# Nanobody design against a Polypteridae C-C motif chemokine

The target was a C-C motif chemokine from Polypteridae: MNENDANIGFLDTYKLLLSVLSQIYLTLALSYTLSLSRWHRSFEECCISYSSKPLPCKLIKTYAIQRSIDACHIDAIIFHTVRGRKICANLNELWVKERMLCVE

The starting nanobody, numbered sequentially along its chain, was: DVQLVESGGGLVQPGGSLRLSCAASGDTSNIHSTGWYRQAPGKQRELVATILSTGRPLYADSVKGRFTISRDNAKNTVYLQMNSLRPEDTAVYYCNALVIIGRYLLPPYWGQGTLVTVSS

All structures and outcomes described here were computed, and none was measured.

## The CDR3 loop

Round 1 combined R103S and L105G in the binder's CDR3. The starting sequence had no reliable pose, so neither old residue had known contacts. Predicted affinity stood below that of the parent sequence. The variant was not placed with confidence either, leaving the loss unexplained.

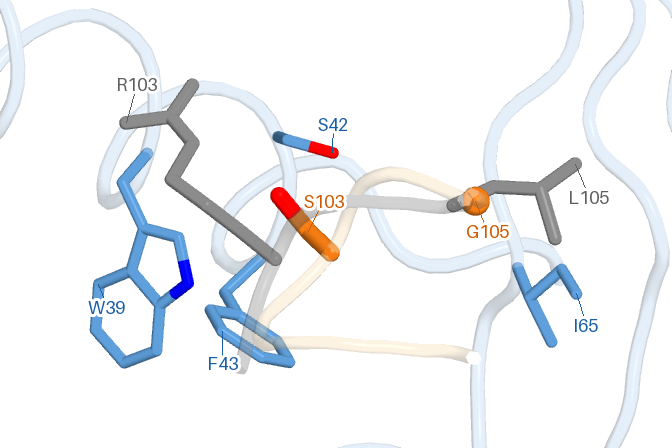
R103S and L105G near target Trp39, Ser42, Phe43 and Ile65, with old side chains gray, new ones orange and target residues blue. Here and below, any dashes link polar atoms that lie close in one sampled model; the text counts only contacts that most of the models share.

Round 2 tried L105G alone. By the model's reckoning, the variant was a weaker binder than the parent sequence. Its pose remained uncertain, but removing the leucine was unfavorable by itself in this background.

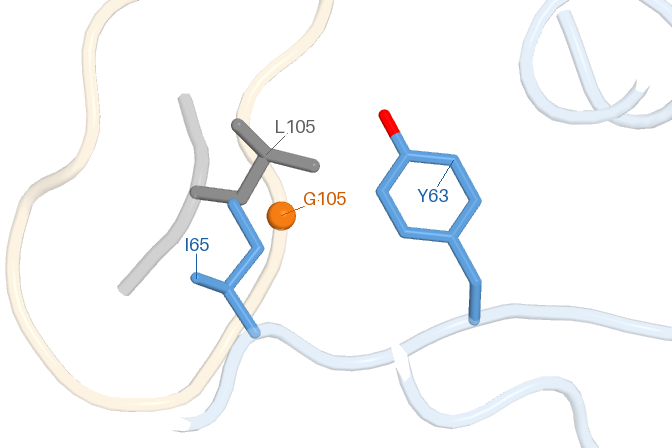
L105G near target Tyr63 and Ile65.

Round 3 paired I100V with L105F, shrinking one hydrophobic CDR3 side chain and enlarging another, again without known contacts. Binding was predicted to weaken. No dependable pose emerged to show why, and the starting sequence was kept.

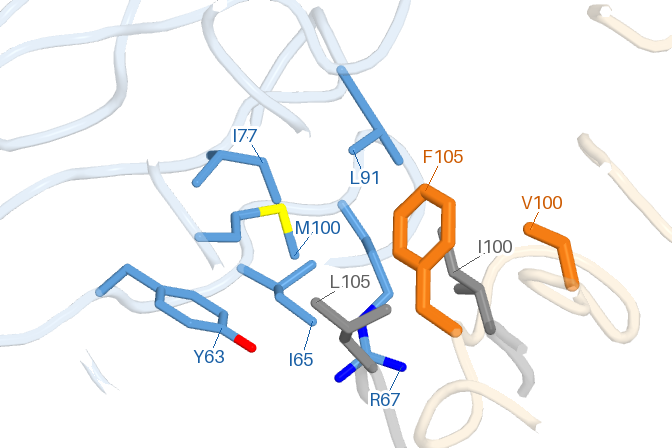
I100V and L105F near target Tyr63, Ile65, Leu91 and Met100.

## CDR2 and target Asn92

Round 4 introduced L58Q and Y59G in CDR2, where the old residues likewise had no assignable partners. Computed affinity rose above that of the parent sequence, and both mutations were carried forward. A pose could now be read: binder Gln58 hydrogen-bonded to the backbone of target Asn92 and lay against target Leu94, which Gly59 only grazed. Glutamine's amide offered a bond that leucine could not make, though losing the bulky tyrosine may also have helped.

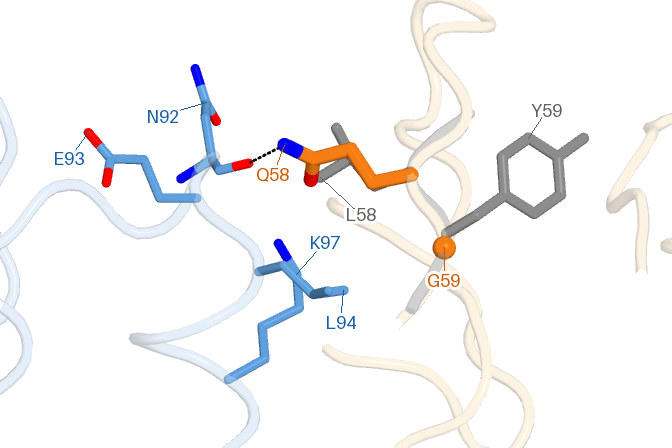
L58Q and Y59G near target Asn92, Leu94 and Lys97.

Round 5 made L52E, replacing a CDR2 leucine that rested on target Asn92. The model rated this variant a stronger binder, and it became the parent sequence. Glu52 kept the same contact, so the contacts did not explain the gain. An acid may simply have suited the polar surroundings, with target Lys97 nearby.

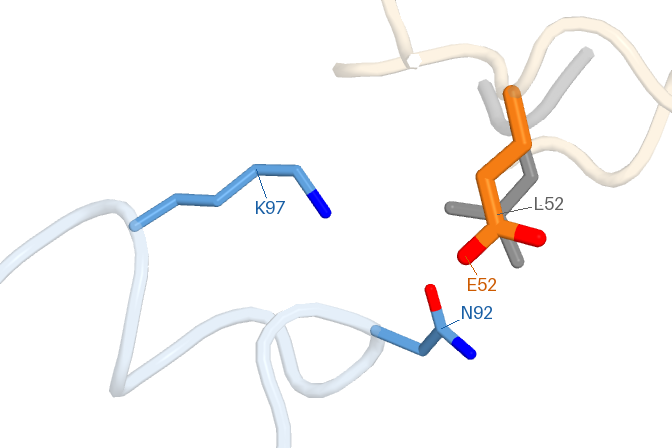
L52E near target Asn92 and Lys97.

## CDR1 and the middle of CDR3

Round 6 tested R103S alone. Binder Arg103 had packed against target Asp70 and formed a salt bridge with it. Binding was expected to weaken, and the mutation was dropped. Ser103 only brushed target Ile65, Arg67 and Asp70, probably lacking both the reach and the charge to replace arginine.

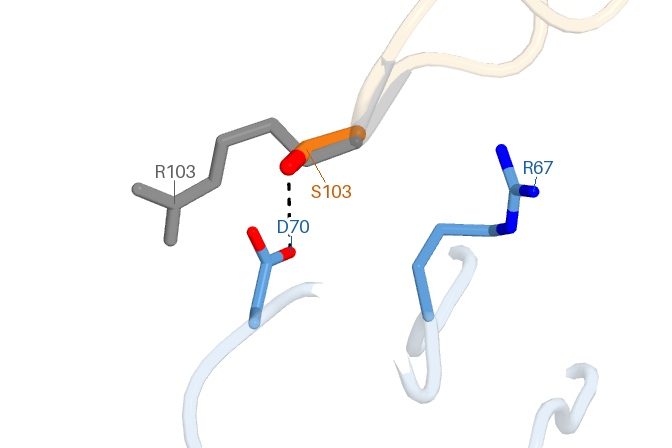
R103S near target Arg67 and Asp70.

Round 7 made H32V in CDR1, where the histidine lay on target Leu91 and hydrogen-bonded to target Asn92. Predicted affinity stood about level with that of the parent sequence, which was retained. Val32 barely reached Leu91, while binder Glu52 left Asn92 for a salt bridge with target Lys97. That gain may have offset the lost contacts.

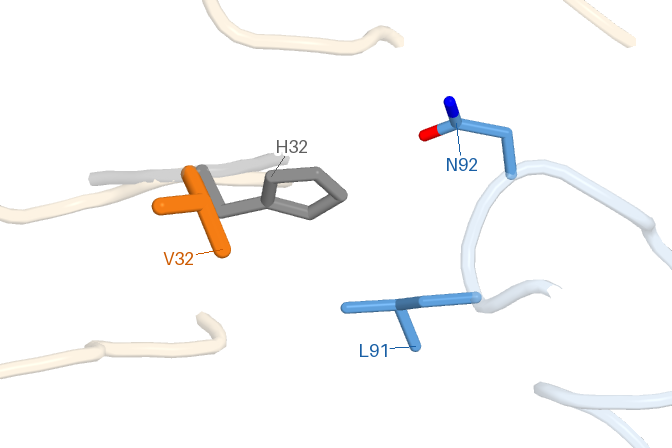
H32V near target Leu91 and Asn92.

Round 8 combined H32V, Y104R and L105G. Binder His32 still engaged target Leu91 and Asn92, Tyr104 skimmed target Ile65, and Leu105 packed against target Tyr63 and Ile65. By the model's reckoning, the variant bound more strongly, and all three mutations entered the parent sequence.

The pose shifted, and binder Gly105 formed a backbone-to-backbone hydrogen bond with target Tyr63. Val32 and Arg104 only grazed target Met100 and Tyr63, respectively. Binder Ser33 and Glu52 settled against target Lys97, Glu52 with a salt bridge, while Glu52 left target Asn92 and Ile100 left target Arg67. Glycine may have let CDR3 approach the target strand, but L105G had hurt the starting sequence, so any benefit apparently depended on other mutations.

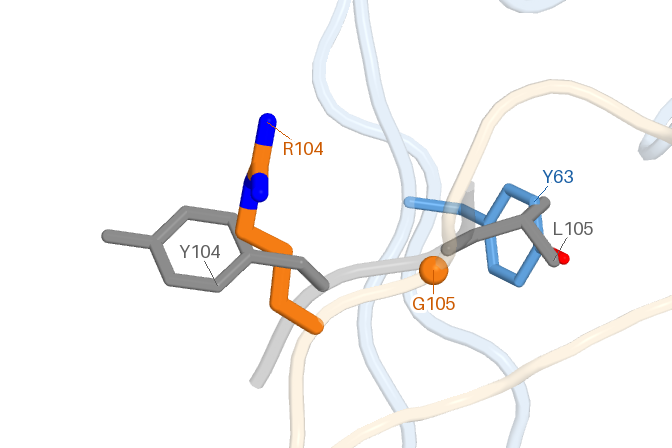
Y104R and L105G near target Tyr63.

## CDR3 and the target's strand and C-terminal end

Round 9 paired N96V with P107L. Binder Asn96 had lightly touched target Leu101, and Pro107 had rested on target Val103 and Glu104. Binding was predicted to weaken sharply, and the parent sequence stayed. No reliable pose remained; losing proline's restraint on the loop was one possible cause.

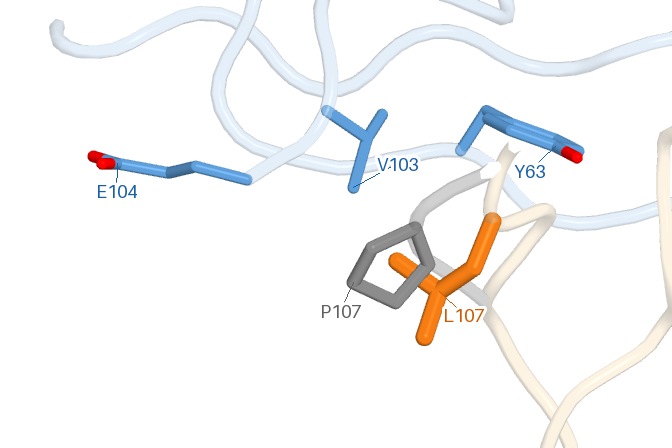
P107L near target Tyr63, Val103 and Glu104.

Round 10 combined R56K, P107L and P108L. Binder Arg56 lay on target Asn92, close to the like charge of target Lys97, while the prolines covered target Val103, Glu104 and Leu101. Computed affinity fell far below that of the parent sequence. In a shifted pose, Lys56 and Leu107 had no stable partners, and Leu108 only brushed target Tyr63 and Met100. Binder Ser33, Glu52 and Gln58 lost contacts with Lys97, which new CDR3 packing around target Tyr63, Ile65 and Arg67 apparently could not replace.

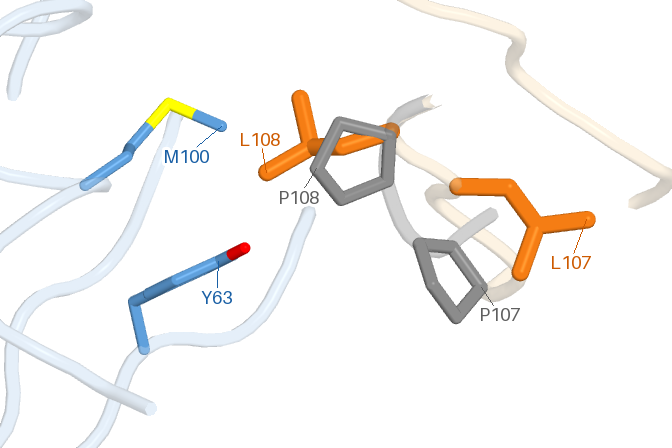
P107L and P108L near target Tyr63 and Met100.

Round 11 introduced N96R and P107G, at the binder residues that had grazed target Leu101 and covered target Val103 and Glu104. The model judged the variant a much weaker binder, and it was set aside. Arg96 gained a salt bridge with target Glu104, but Gly107 held no lasting contact. The pose moved, adding some contacts but taking binder Ser33 and Glu52 off target Lys97 and Arg56 off target Asn92. Glycine's flexibility may have contributed.

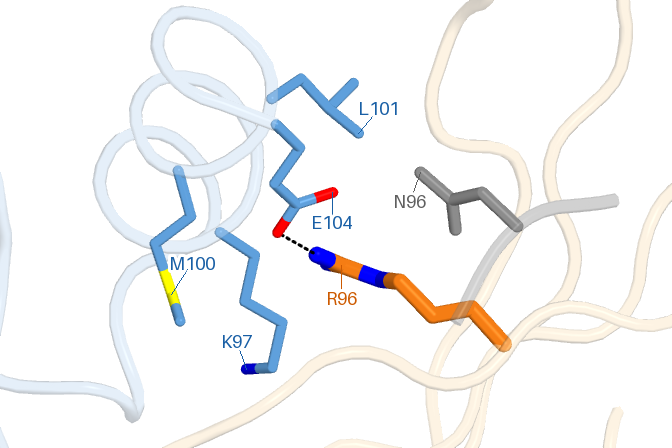
N96R near target Lys97, Met100, Leu101 and Glu104.

Round 12 combined R103Y, L106I and P108S. Binder Arg103 shared a backbone hydrogen bond with target Ile65, Leu106 skimmed target Tyr63 and Val103, and Pro108 sat on target Leu101. Binding was expected to weaken greatly, and none was kept. Tyr103 lay on target Asp70, Ile106 packed against target Ile65, Leu91 and Met100, and Ser108 barely reached target Glu104. The added hydrophobic packing came with a displaced pose and the same Lys97 and Asn92 losses as in round 11, which probably outweighed it.

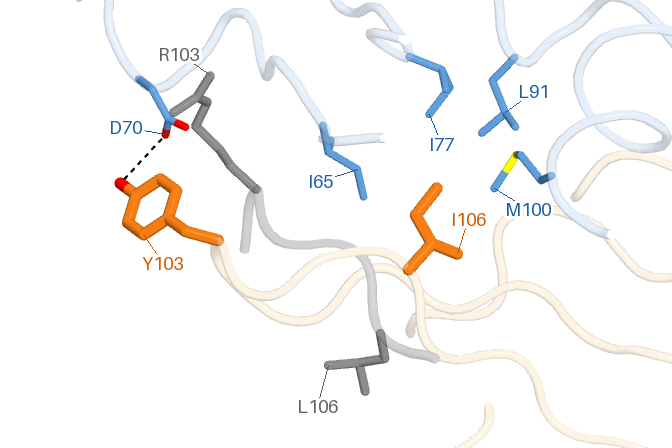
R103Y and L106I near target Ile65, Asp70, Leu91 and Met100.

Round 13 made the reversion G105L, at the glycine whose backbone bonded to target Tyr63. Predicted affinity stood far below that of the parent sequence, so glycine stayed. Leucine packed against target Tyr63 and Ile65, but the backbone bond disappeared, and the shifted binder again lost packing on target Lys97 and Asn92. This single mutation showed that Gly105 mattered in this background, unlike in round 2, probably because a side chain obstructed close backbone pairing.

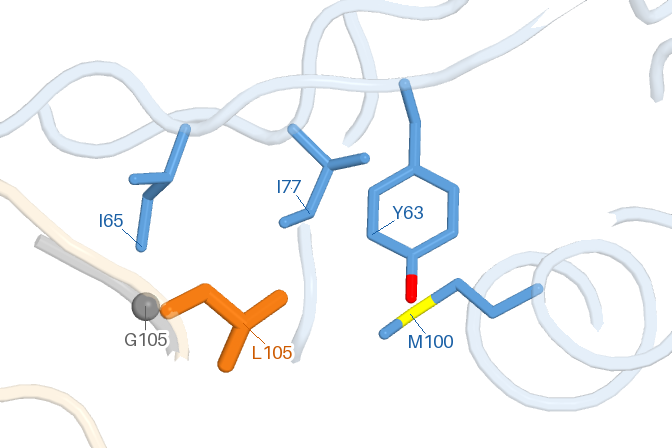
G105L near target Tyr63, Ile65, Ile77 and Met100.

Round 14 paired P107G with P108D, replacing the prolines that lay on target Val103, Glu104 and Leu101. By the model's reckoning, the variant bound far more weakly, and it was discarded. It could not be placed with confidence. A looser loop, or an acid facing hydrophobic Leu101, could have been responsible.

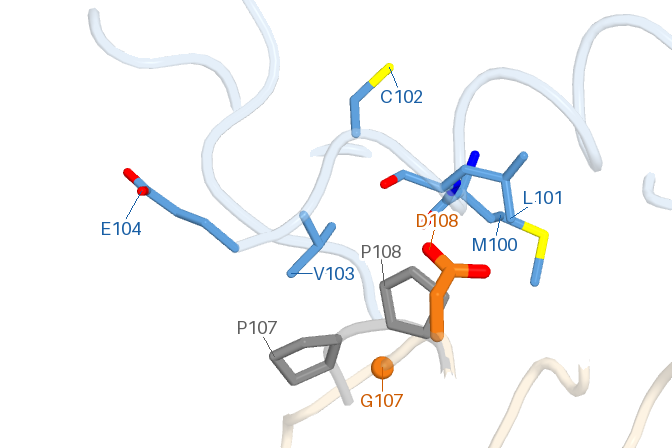
P107G and P108D near target Leu101, Val103 and Glu104.

## Around target Lys97 and Leu101

Round 15 combined R56H and L106M. Binder Arg56 rested on target Asn92 near the positive Lys97, and Leu106 lightly touched target Tyr63 and Val103. Binding was predicted to stay about the same, and the parent sequence was kept. His56 had no persistent contact, and Met106 only grazed Tyr63. Both positions may have been peripheral, or relief from charge repulsion may have balanced the lost packing.

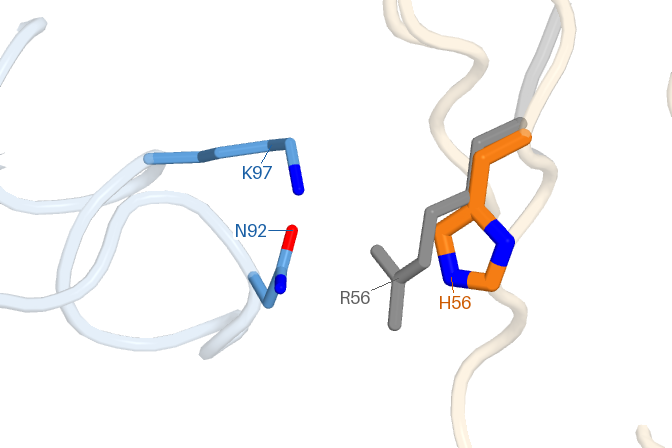
R56H near target Asn92 and Lys97.

Round 16 made S33D in CDR1, where serine lay against target Lys97. Computed affinity dropped far below that of the parent sequence, and serine was retained. Asp33 kept the packing and added a salt bridge with Lys97, so the contacts did not account for the loss. Burying a second acid where binder Glu52 already paired with that lysine may have cost more than it returned.

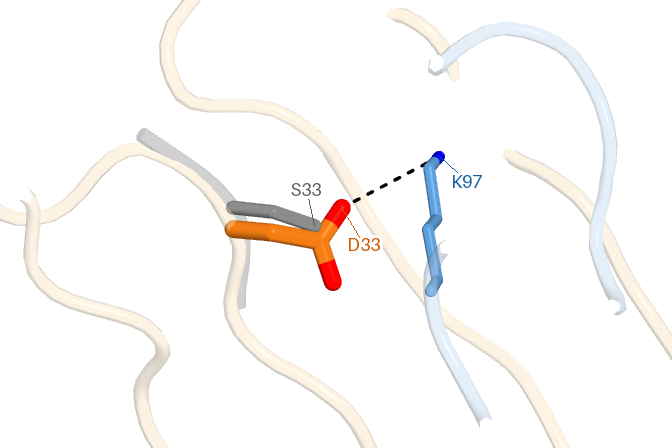
S33D beside target Lys97.

Round 17 combined N96E, G105P and P108F. Binder Asn96 grazed target Leu101, Pro108 packed on it, and Gly105 bonded to the backbone of target Tyr63. The model rated the variant a far weaker binder, and it was dropped. It had no trustworthy pose. Proline lacks a backbone NH and could have disrupted strand pairing, although the three effects were not separable.

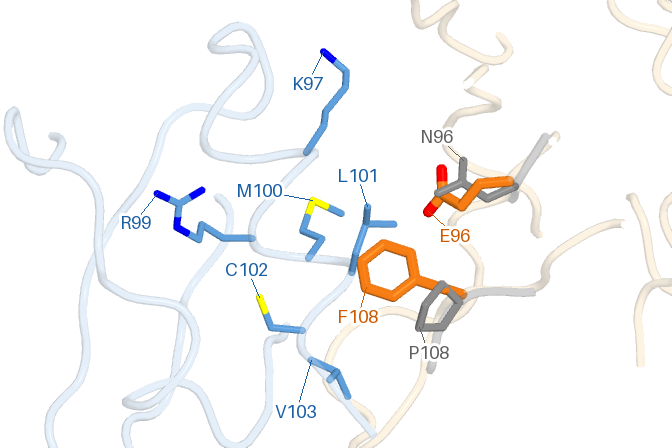
N96E and P108F near target Lys97, Met100, Leu101 and Val103.

Round 18 introduced L98A, R103M and L106I. Binder Leu98 packed against target Lys97, Met100 and Leu101, Arg103 bonded to the backbone of target Ile65, and Leu106 skimmed target Tyr63 and Val103. Binding was expected to weaken severely, and the parent sequence stayed. The pose became uncertain. Truncating Leu98 plausibly removed a hydrophobic anchor, but that mutation was never tested alone.

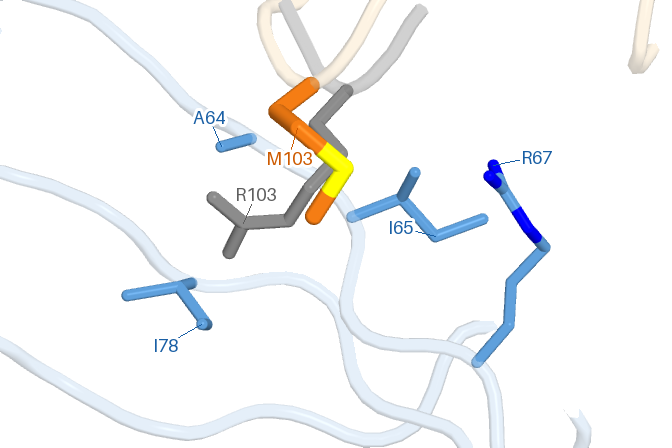
R103M near target Ala64, Ile65, Arg67 and Ile78.

## The interface as a whole

The best design came from round 8 and carried H32V, L52E, L58Q, Y59G, Y104R and L105G. It had a confidently modelled interface and was predicted to bind far better than the starting nanobody.

Its sequence was: DVQLVESGGGLVQPGGSLRLSCAASGDTSNIVSTGWYRQAPGKQRELVATIESTGRPQGADSVKGRFTISRDNAKNTVYLQMNSLRPEDTAVYYCNALVIIGRRGLPPYWGQGTLVTVSS

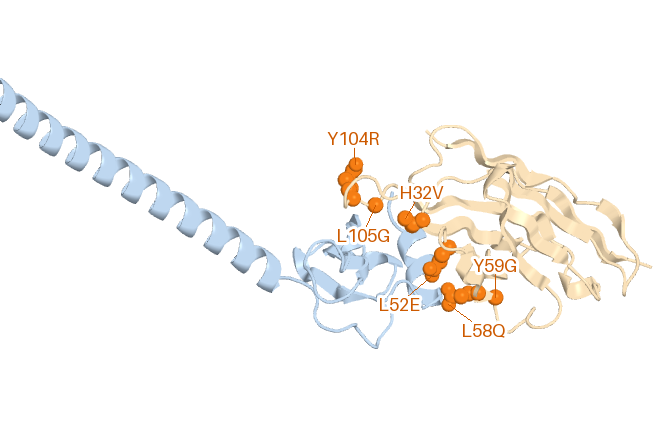
The final complex, with the target pale blue, the binder pale orange and side chains differing from the start as orange spheres.

The predictions favored close backbone pairing with the target strand, through binder Gly105 to Tyr63 and Arg103 to Ile65, with hydrophobic Ile100 covering both target residues. Around target Lys97, they favored an acid at binder position 52, a small neutral serine at 33 and a hydrogen-bonding glutamine at 58, which also reached the backbone of target Asn92. Target Leu101 was covered by nonpolar and aromatic binder side chains from Tyr37, Leu98, Pro108 and Trp110, with Pro107 on target Val103 and Glu104.

In this pose, the predictions argued against leucine at binder position 105 and a second acid at 33. Every variant lacking Pro107 or Pro108 also fared far worse, though neither proline was changed alone. Extra salt bridges or hydrophobic contacts did not pay when they came with lost packing around target Lys97.